Engineer: The target is a SpoVT-AbrB domain-containing protein from Thalassobacillus, and the site spans a helix, several strands and nearby loops. The binder is a nanobody.

Target sequence: MELEKYRSRQLPKHPVIYMPVKWCRVFGINIGEEVDITCDKRNIFIERANPDSIYNKRYVTEKNAINIPKEIKEELGIEPYQLYSLYIDKKNERFIISLGHLEEPVFN

Starting nanobody: QLQLVESGGGLVQAGGSMRLSCAASGTTIGLAAGWHRQAPGKQRELVAKIFGTSTDYDDSVKGRFTISRDNTKNTVYLQMNSLKVEDTAVYYCAATSVSNQPEVYWGQGTQVTVSS

Predicted structure:
């Protein structure tokens, strides 16, 4: 019971991920600051920035959202209005955006 | 598994140039790759990173160092120009793999020594 499914939605045409305000506060993710963003074959991972990491960084907008990097959109083949589920990974203090199959993220 | 092997380090005079290579094997380098360095008695620090084609550098090396990648050779490069004694360190390659991009893999390091 380490992952909590928070939401299932379609991405907007211009893909932006809105993060839950409560969990941003819990994870120490603040508007105007960066987050680390990465992906695997079907998931996007978002967590508090480590300035010494090689991960891509995105600023948190005033609407508590981040823009999906072009490189991640291309790697995952994200389409306009793509279905996704947002999960809260409390143990690792991160958000997981799962594309396609919505029951549970597949990490490998 | 992704394995990374750095090469190209050695001794160079201040003001000189050197190119480091990071050859990957086992699988393909993912979106993120970079170079860190560690001087004696110091913590390892990020020097340059590349995400797809987008690059970013530590302020201390901007304008002198260039990171690049060649996906056909599964290799990441660091071109170092106008080298300073302060650039002396062990340089480590880091990268993700296409199959497991949240995990970062590290090479064993290559020594760069800049003499005055």
């Amino acid at each position: 019971m380490e992952l909590e499914k928070y939401r299932s939605r379609q991405l907007p045409k211009h893909p932006v991920i809105y993060m839950p305000v409560k969990w941003c506060r819990v994870f120490g993710i603040n508007i105007g600051e960066e987050v680390d963003i990465t992906c695997d074959k079907r998931n996007i991972f978002i967590e508090r920035a480590n300035p010494d990491s090689i991960y891509n960084k995105r600023y948190v907008t005033e609407k508590n959202a981040i823009n999906i990097p072009k490189e991640i959109k291309e790697e995952l083949g994200i389409e306009p209005y793509q279905l996704y589920s947002l999960y809260i990974d409390k143990k690792n203090e991160r958000f997981i955006i799962s594309l396609g199959h919505l029951e549970e993220p597949v990490f490998n | 598994q992704l394995q990374l092997v750095e090469s190209g380090g050695g001794l160079v005079q201040a003001g000189g140039s050197m190119r480091l290579s990071c050859a990957a094997s086992g699988t393909t380098i993912g979106l993120a790759a970079g170079w860190h360095r560690q001087a004696p008695g110091k913590q390892r620090e990020l020097v340059a990173k590349i995400f797809g084609t987008s690059t970013d550098y530590d302020d201390s090396v901007k304008g002198r160092f260039t990171i690049s990648r060649d996906n056909t050779k599964n290799t990441v490069y660091l071109q170092m120009n106008s080298l300073k004694v302060e650039d002396t360190a062990v340089y480590y390659c880091a990268a993700t793999s296409v199959s497991n991009q949240p995990e970062v893999y590290w090479g064993q390091g290559t020594q760069v020594t800049v003499s005055s």

Numbering runs sequentially along each chain, without an antibody scheme. How do the two meet?

Analyst: The structures are computed, as is every verdict on whether binding rises, falls or holds; nothing is measured. Binder L31 and F51 lie against the target helix at E71 and I72, and binder S54 hydrogen-bonds to that glutamate. Binder A32, K49, A94 and V104 surround target I54, while framework residues H36 and L46 meet target D52. Each mutant is compared with the parent sequence, meaning the best binder so far.

Engineer: Binder F51 rests on target N56, E71 and I72, A95 grazes target I54, and V98 grazes target K41 and E75. Do F51→W, A95→V and V98→T give the target a stronger predicted partner?

Analyst: No, a weaker one is predicted. W51 and V95 keep the same neighbours, but T98 has no stable contact and binder L31 loses target E75. The three mutations' effects cannot be separated.

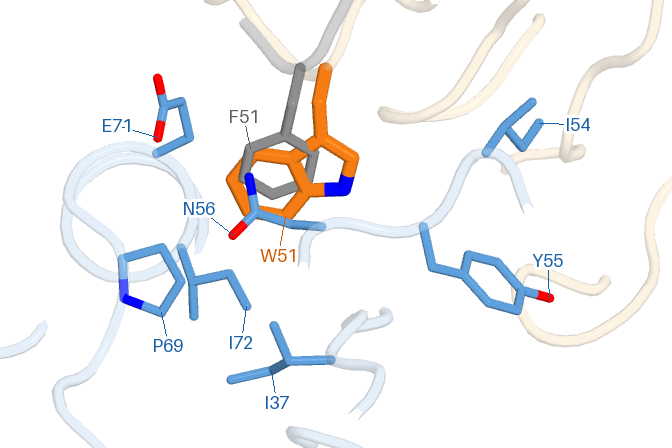
F51→W, with the old side chain gray, the new one orange, and target residues including N56, E71 and I72 blue. The close-ups each come from a single predicted structure, whose polar contacts are dashed; a bond that most other predictions lack is treated as absent in the text.

Engineer: Next to binder F51, G52 brushes target E71. Tighter or looser modelled binding after F51→G and G52→Y?

Analyst: Much looser in the model, with no reliable placement. Removing the ring from the helix or crowding the adjacent position could be responsible.

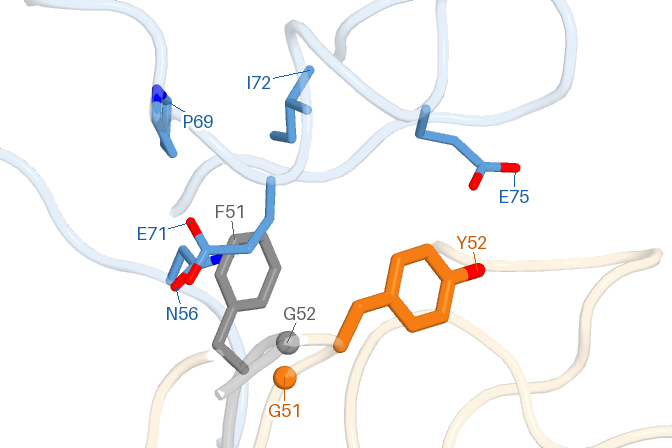
F51→G and G52→Y near target N56, E71 and I72.

Engineer: Binder A33 grazes target I54, while K49 lies against it and hydrogen-bonds to the target Y55 backbone. Binder Q101 contacts target T38, C39 and E75. Should the A33→Y, K49→W, Q101→N mutant bind worse?

Analyst: Yes, it is expected to bind far worse, and no convincing arrangement emerges. Two added rings may overcrowd target I54, though shortening binder Q101 could also matter.

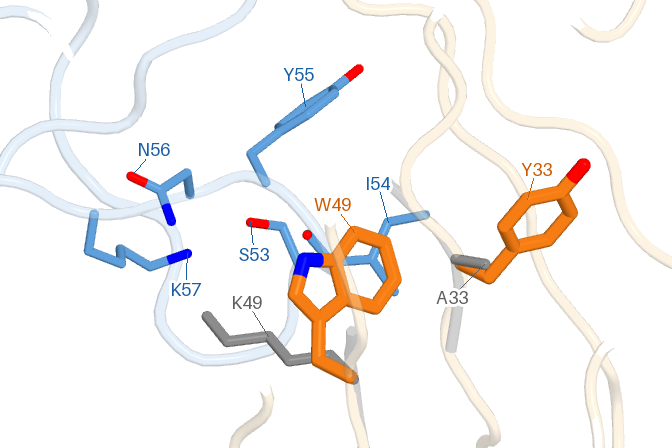
K49→W and A33→Y, overlaid on the parent's pose, near target I54, Y55 and K57.

Engineer: Binder V98, in CDR3, only skims target K41 and E75. Is V98→L a weaker or stronger predicted partner?

Analyst: Stronger, by the prediction, so it becomes the parent sequence. L98 settles against target E75, probably because the longer side chain reaches the nonpolar stem of that glutamate.

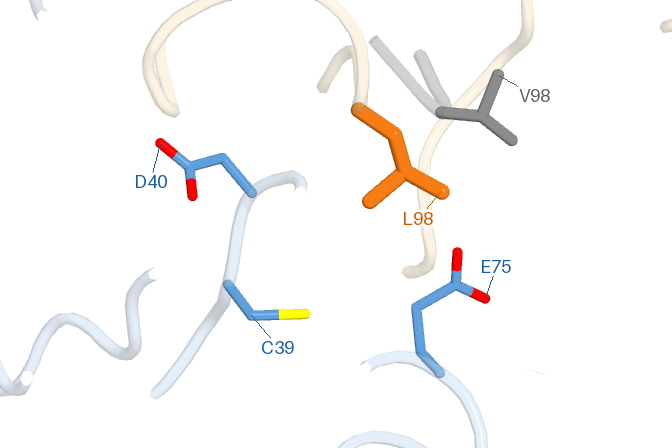
V98→L beside target C39, D40 and E75.

Engineer: Binder F51 now meets target N56, P69, E71 and I72. Binder E103 brushes target Y55, and V104 covers target I54 and Y55. Do F51→H, E103→Y and V104→D make a stronger predicted partner?

Analyst: No, a far weaker one is predicted, without a dependable pose. Two hydrophobic contacts turn polar, and burying aspartate's charge may be costly, but no mutation is isolated.

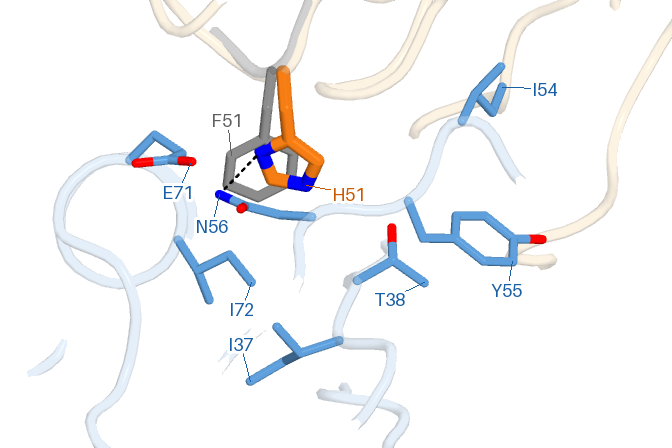
F51→H among target N56, E71 and I72.

Engineer: Binder L31, in CDR1, leans on target E71, I72 and E75. Tighter or looser computed binding after L31→N?

Analyst: Far looser, as computed, and the binder's position is uncertain. Asparagine is close to leucine in size but polar, which suggests this patch needs a hydrophobic side chain.

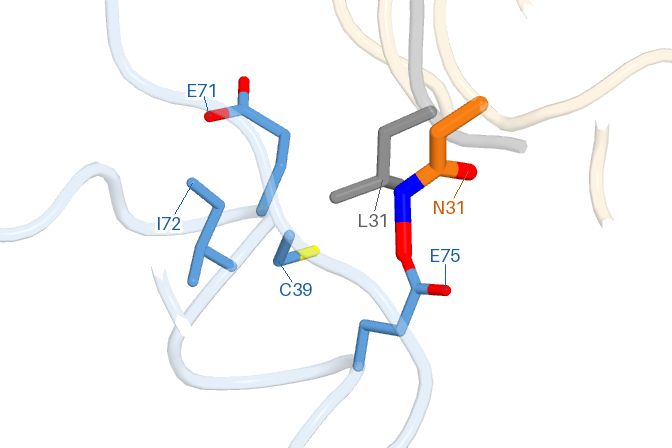
L31→N facing target E71, I72 and E75.

Engineer: Binder P102 sits on target T38 and F45, and its backbone hydrogen-bonds to target Y55. Should P102→S bind worse than the parent sequence?

Analyst: Yes, worse is predicted. S102 keeps target F45 and the hydrogen bond but loses target T38, and binder L31 loses target I72. A small polar residue may suit this partly aromatic neighbourhood poorly.

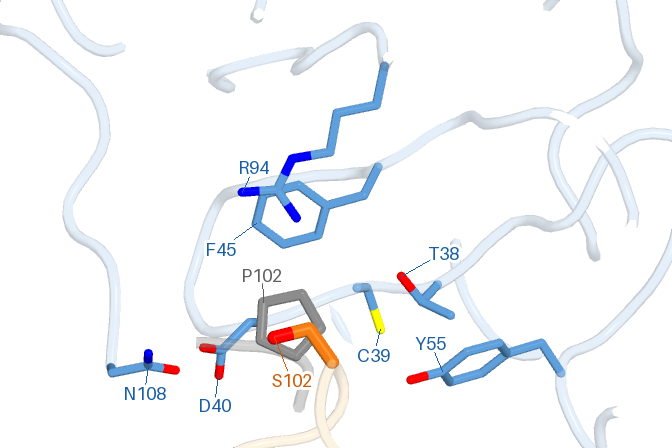
P102→S near target T38, F45 and Y55.

Engineer: Binder L31 lies on the target helix, T96 rests on target Y55, and Q101 in this parent only grazes target D40. Is the L31→I, T96→V, Q101→H mutant a weaker or stronger predicted partner?

Analyst: Much stronger, the prediction indicates, and all three mutations carry forward. I31 keeps the helix and adds target C39, V96 stays on target Y55, and H101 reaches target F107. Binder F51 also gains target T38 and Y55. Broader nonpolar packing is a plausible cause, with the credit belonging to the set.

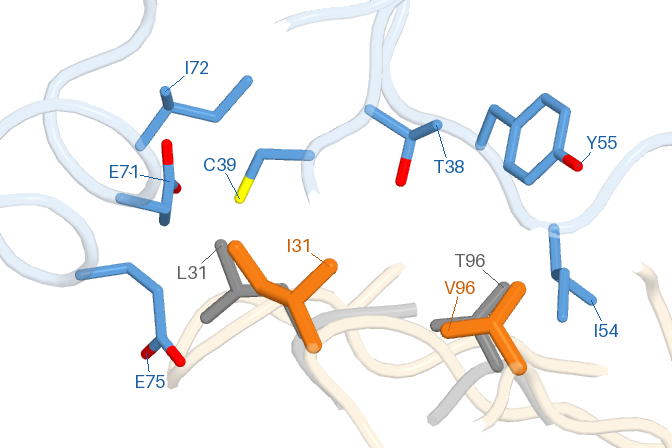
L31→I and T96→V with target C39, Y55, E71 and I72.

Engineer: Binder L98 now just skims target K41 and E75, while V104 covers target I54 and Y55. Do L98→K and V104→W give a stronger predicted partner?

Analyst: No, the model gives a far weaker one, with no trustworthy pose. Tryptophan may be too bulky there, and lysine replaces a leucine that helped earlier.

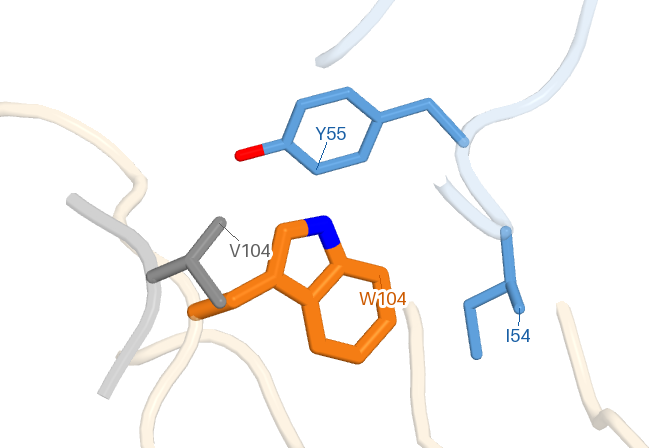
V104→W beside target I54 and Y55.

Engineer: Binder K49 contacts target I54 and the Y55 backbone, but sits near another positive charge, target K57. Tighter or looser modelled binding after K49→Y?

Analyst: Much looser in the model, with no settled placement. Lysine's slender stem and backbone hydrogen bond apparently outweigh any repulsion, or the ring simply does not fit.

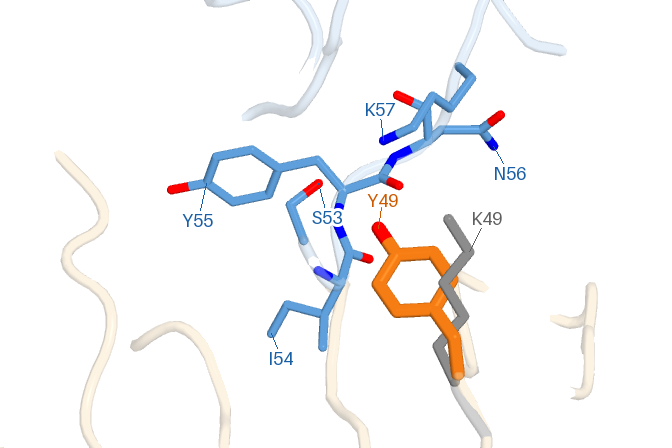
K49→Y, overlaid on the parent's pose, near target I54, Y55 and K57.

Engineer: Binder A33 brushes target I54, and F51 spans target T38, Y55, N56, E71 and I72. Should A33→T with F51→M bind worse?

Analyst: Yes, far worse by prediction, leaving the arrangement unclear. Flexible methionine may be a poor substitute for a flat ring, or threonine may crowd target I54.

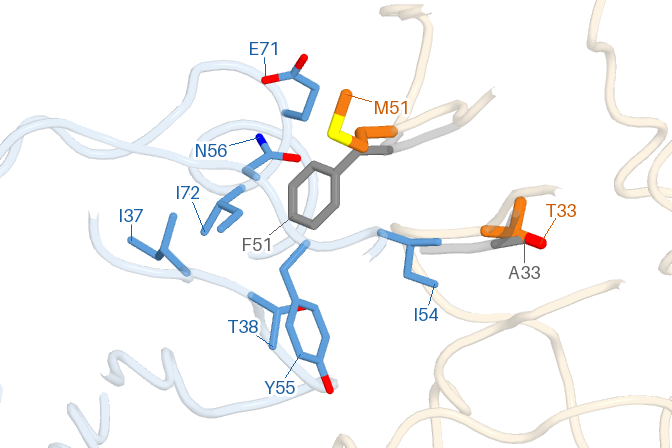
F51→M and A33→T among target I54, Y55, N56 and I72.

Engineer: Binder G52 lightly contacts target E71. Is G52→H a weaker or stronger predicted partner?

Analyst: Far weaker, as modelled. H52 lies against target E71 and hydrogen-bonds to E75, yet binder I31 loses target E71 and I72, and binder H101 loses target F107. The new side chain seems to displace more valuable packing.

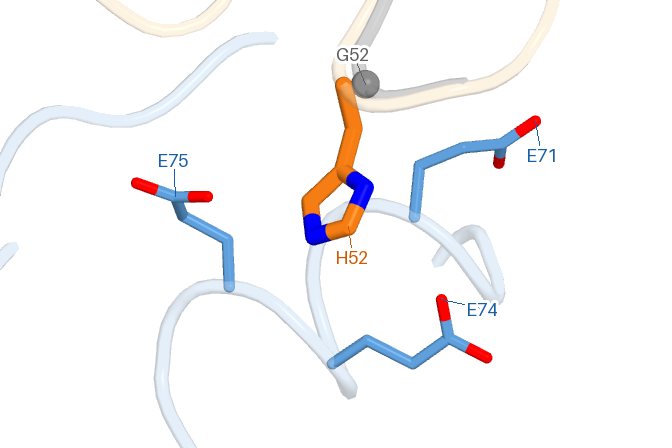
G52→H beside target E71, E74 and E75.

Engineer: Binder F51 bridges the target's strands and helix, while N100 grazes target D40, V106 and N108. Do F51→E and N100→W give a stronger predicted partner?

Analyst: No, a weaker one is predicted, and the pose moves. E51 hydrogen-bonds to target N56 but sits near the like charge of target E71. W100 meets target L3, F45, I96 and P105, with a backbone hydrogen bond to target R94. Despite some other gains, binder A32 loses target I54, and binder H36 and L46 lose target D52. Repulsion or the shift may outweigh the additions.

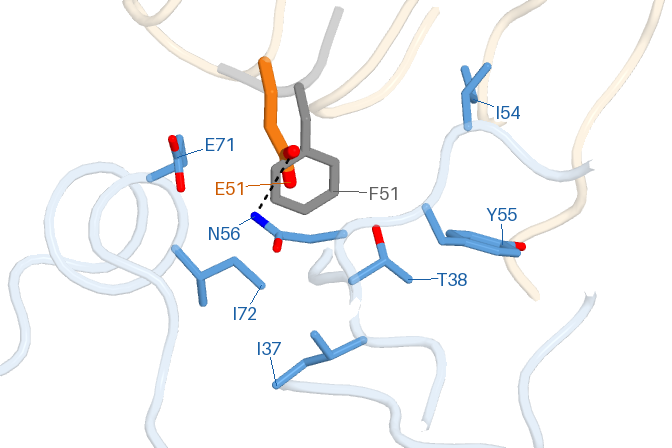
F51→E among target N56, E71 and I72.

Engineer: Take that same bridging ring alone. Tighter or looser computed binding after F51→S?

Analyst: Far looser, as computed. S51 hydrogen-bonds to target N56 and E71, but only the glutamate remains as a packing partner, and binder S54 loses its bond there. Polar contacts apparently cannot replace the ring's broad surface.

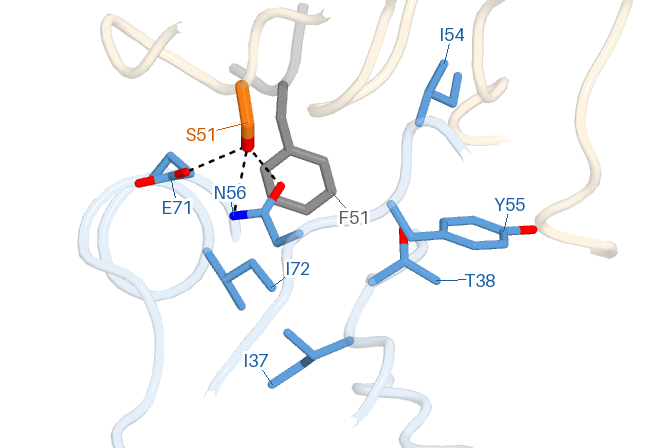
F51→S with target T38, Y55, N56 and E71.

Engineer: Binder A33 and A95 both skim target I54, and S99 has no lasting contact. Should the A33→F, A95→F, S99→F mutant bind worse?

Analyst: Yes, it is expected to be much worse, with no credible pose. The alanine positions may lack room for rings, although no contacts are available to confirm that.

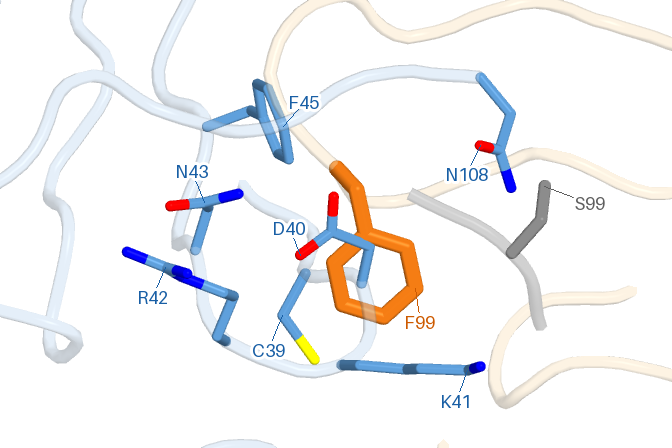
S99→F, overlaid on the parent's pose, near target D40, K41 and F45.

Engineer: Binder I31 presses on target C39, E71, I72 and E75, and N100 brushes target D40, V106 and N108. Is I31→V with N100→K a weaker or stronger predicted partner?

Analyst: Far weaker, the model suggests. V31 merely grazes target T38, C39 and E71, K100 stays peripheral, and binder F51 loses target T38 and Y55. Valine may be too short, though lysine could contribute.

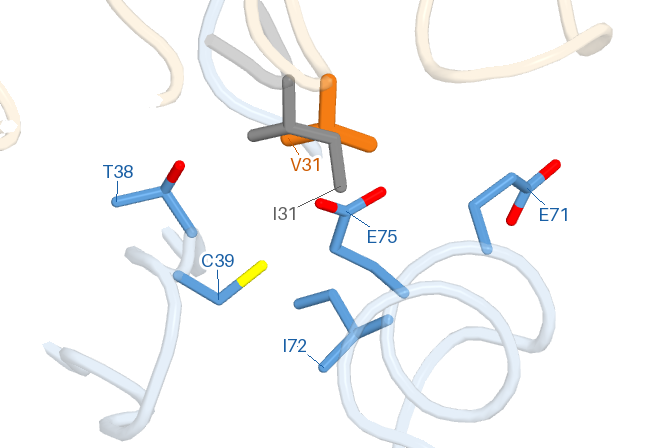
I31→V facing target C39, E71, I72 and E75.

Engineer: With binder N100 at that edge and V104 on target I54 and Y55, do N100→I and V104→Y give a stronger predicted partner?

Analyst: No, a weaker one is predicted. I100 only brushes target D40. Y104 keeps valine's partners, adds target S53 and hydrogen-bonds to the target I54 backbone, so the contacts do not explain the decline.

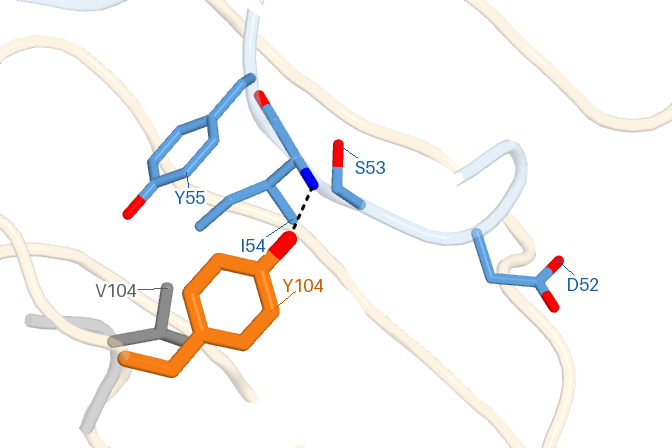
V104→Y beside target S53, I54 and Y55.

Engineer: Binder P102 contacts target T38, F45 and Y55, while E103 now touches nothing consistently. Tighter or looser modelled binding after P102→L and E103→G?

Analyst: Tighter in the model, so both are kept. L102 only skims target F107 and N108, and G103 grazes target Y55. Binder H101, however, leaves target F107 for T38 and D40, gaining a backbone hydrogen bond to the latter. The pair may let CDR3 rearrange and seat the histidine better.

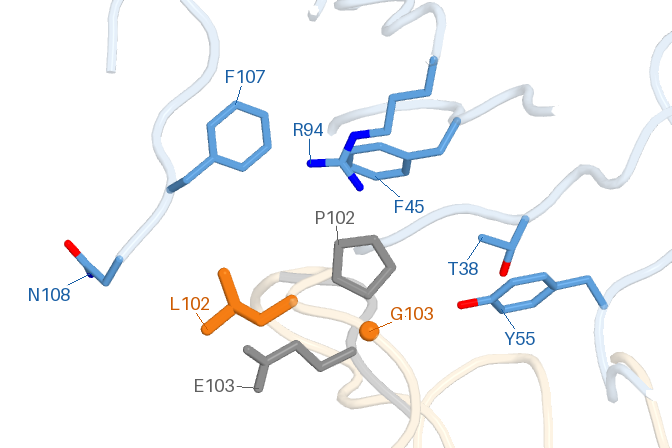
P102→L and E103→G near target T38, F45, Y55 and F107.

Engineer: Which design comes out best overall?

Analyst: That last mutant, which carries L31→I, T96→V, V98→L, Q101→H, P102→L and E103→G. It is predicted to bind far better than the start, with a confidently modelled interface.

Final sequence: QLQLVESGGGLVQAGGSMRLSCAASGTTIGIAAGWHRQAPGKQRELVAKIFGTSTDYDDSVKGRFTISRDNTKNTVYLQMNSLKVEDTAVYYCAAVSLSNHLGVYWGQGTQVTVSS

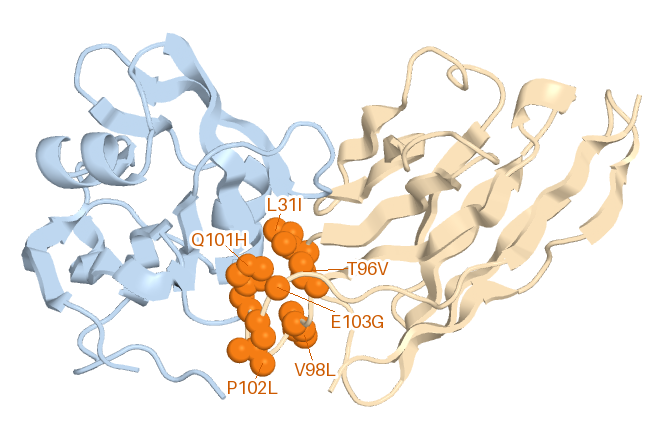
The final complex, with the target pale blue, the binder pale orange, and side chains that differ from the start as orange spheres.

Engineer: What does this target want from a binder?

Analyst: The predictions favor closely fitted hydrophobic packing where the target's helix meets its strands. That means isoleucine at binder position 31 and phenylalanine at 51, with glycine at 52. Every mutant replacing F51 fares worse, although only serine is tested alone.

Around target I54 and Y55, they favor compact nonpolar binder residues, namely A32, A94, V96 and V104, plus K49 with its hydrogen bond to the target backbone. Binder H36 and L46 hold target D52, and binder S54 bonds to target E71, though none of those three is varied.

In CDR3, they favor L98, whose backbone ends up bonded to that of target K41, and H101 against target T38, D40, F45 and Y55, accompanied by L102 and G103. Of the retained mutations, only V98→L shows its benefit in isolation.

They argue against polar or smaller residues at binder positions 31 and 51, and against rings at 49 and 52. Larger residues at 33, 95 and 104 also look unfavorable, on evidence from combined mutations only. Above all, they disfavor trading established packing for extra hydrogen bonds.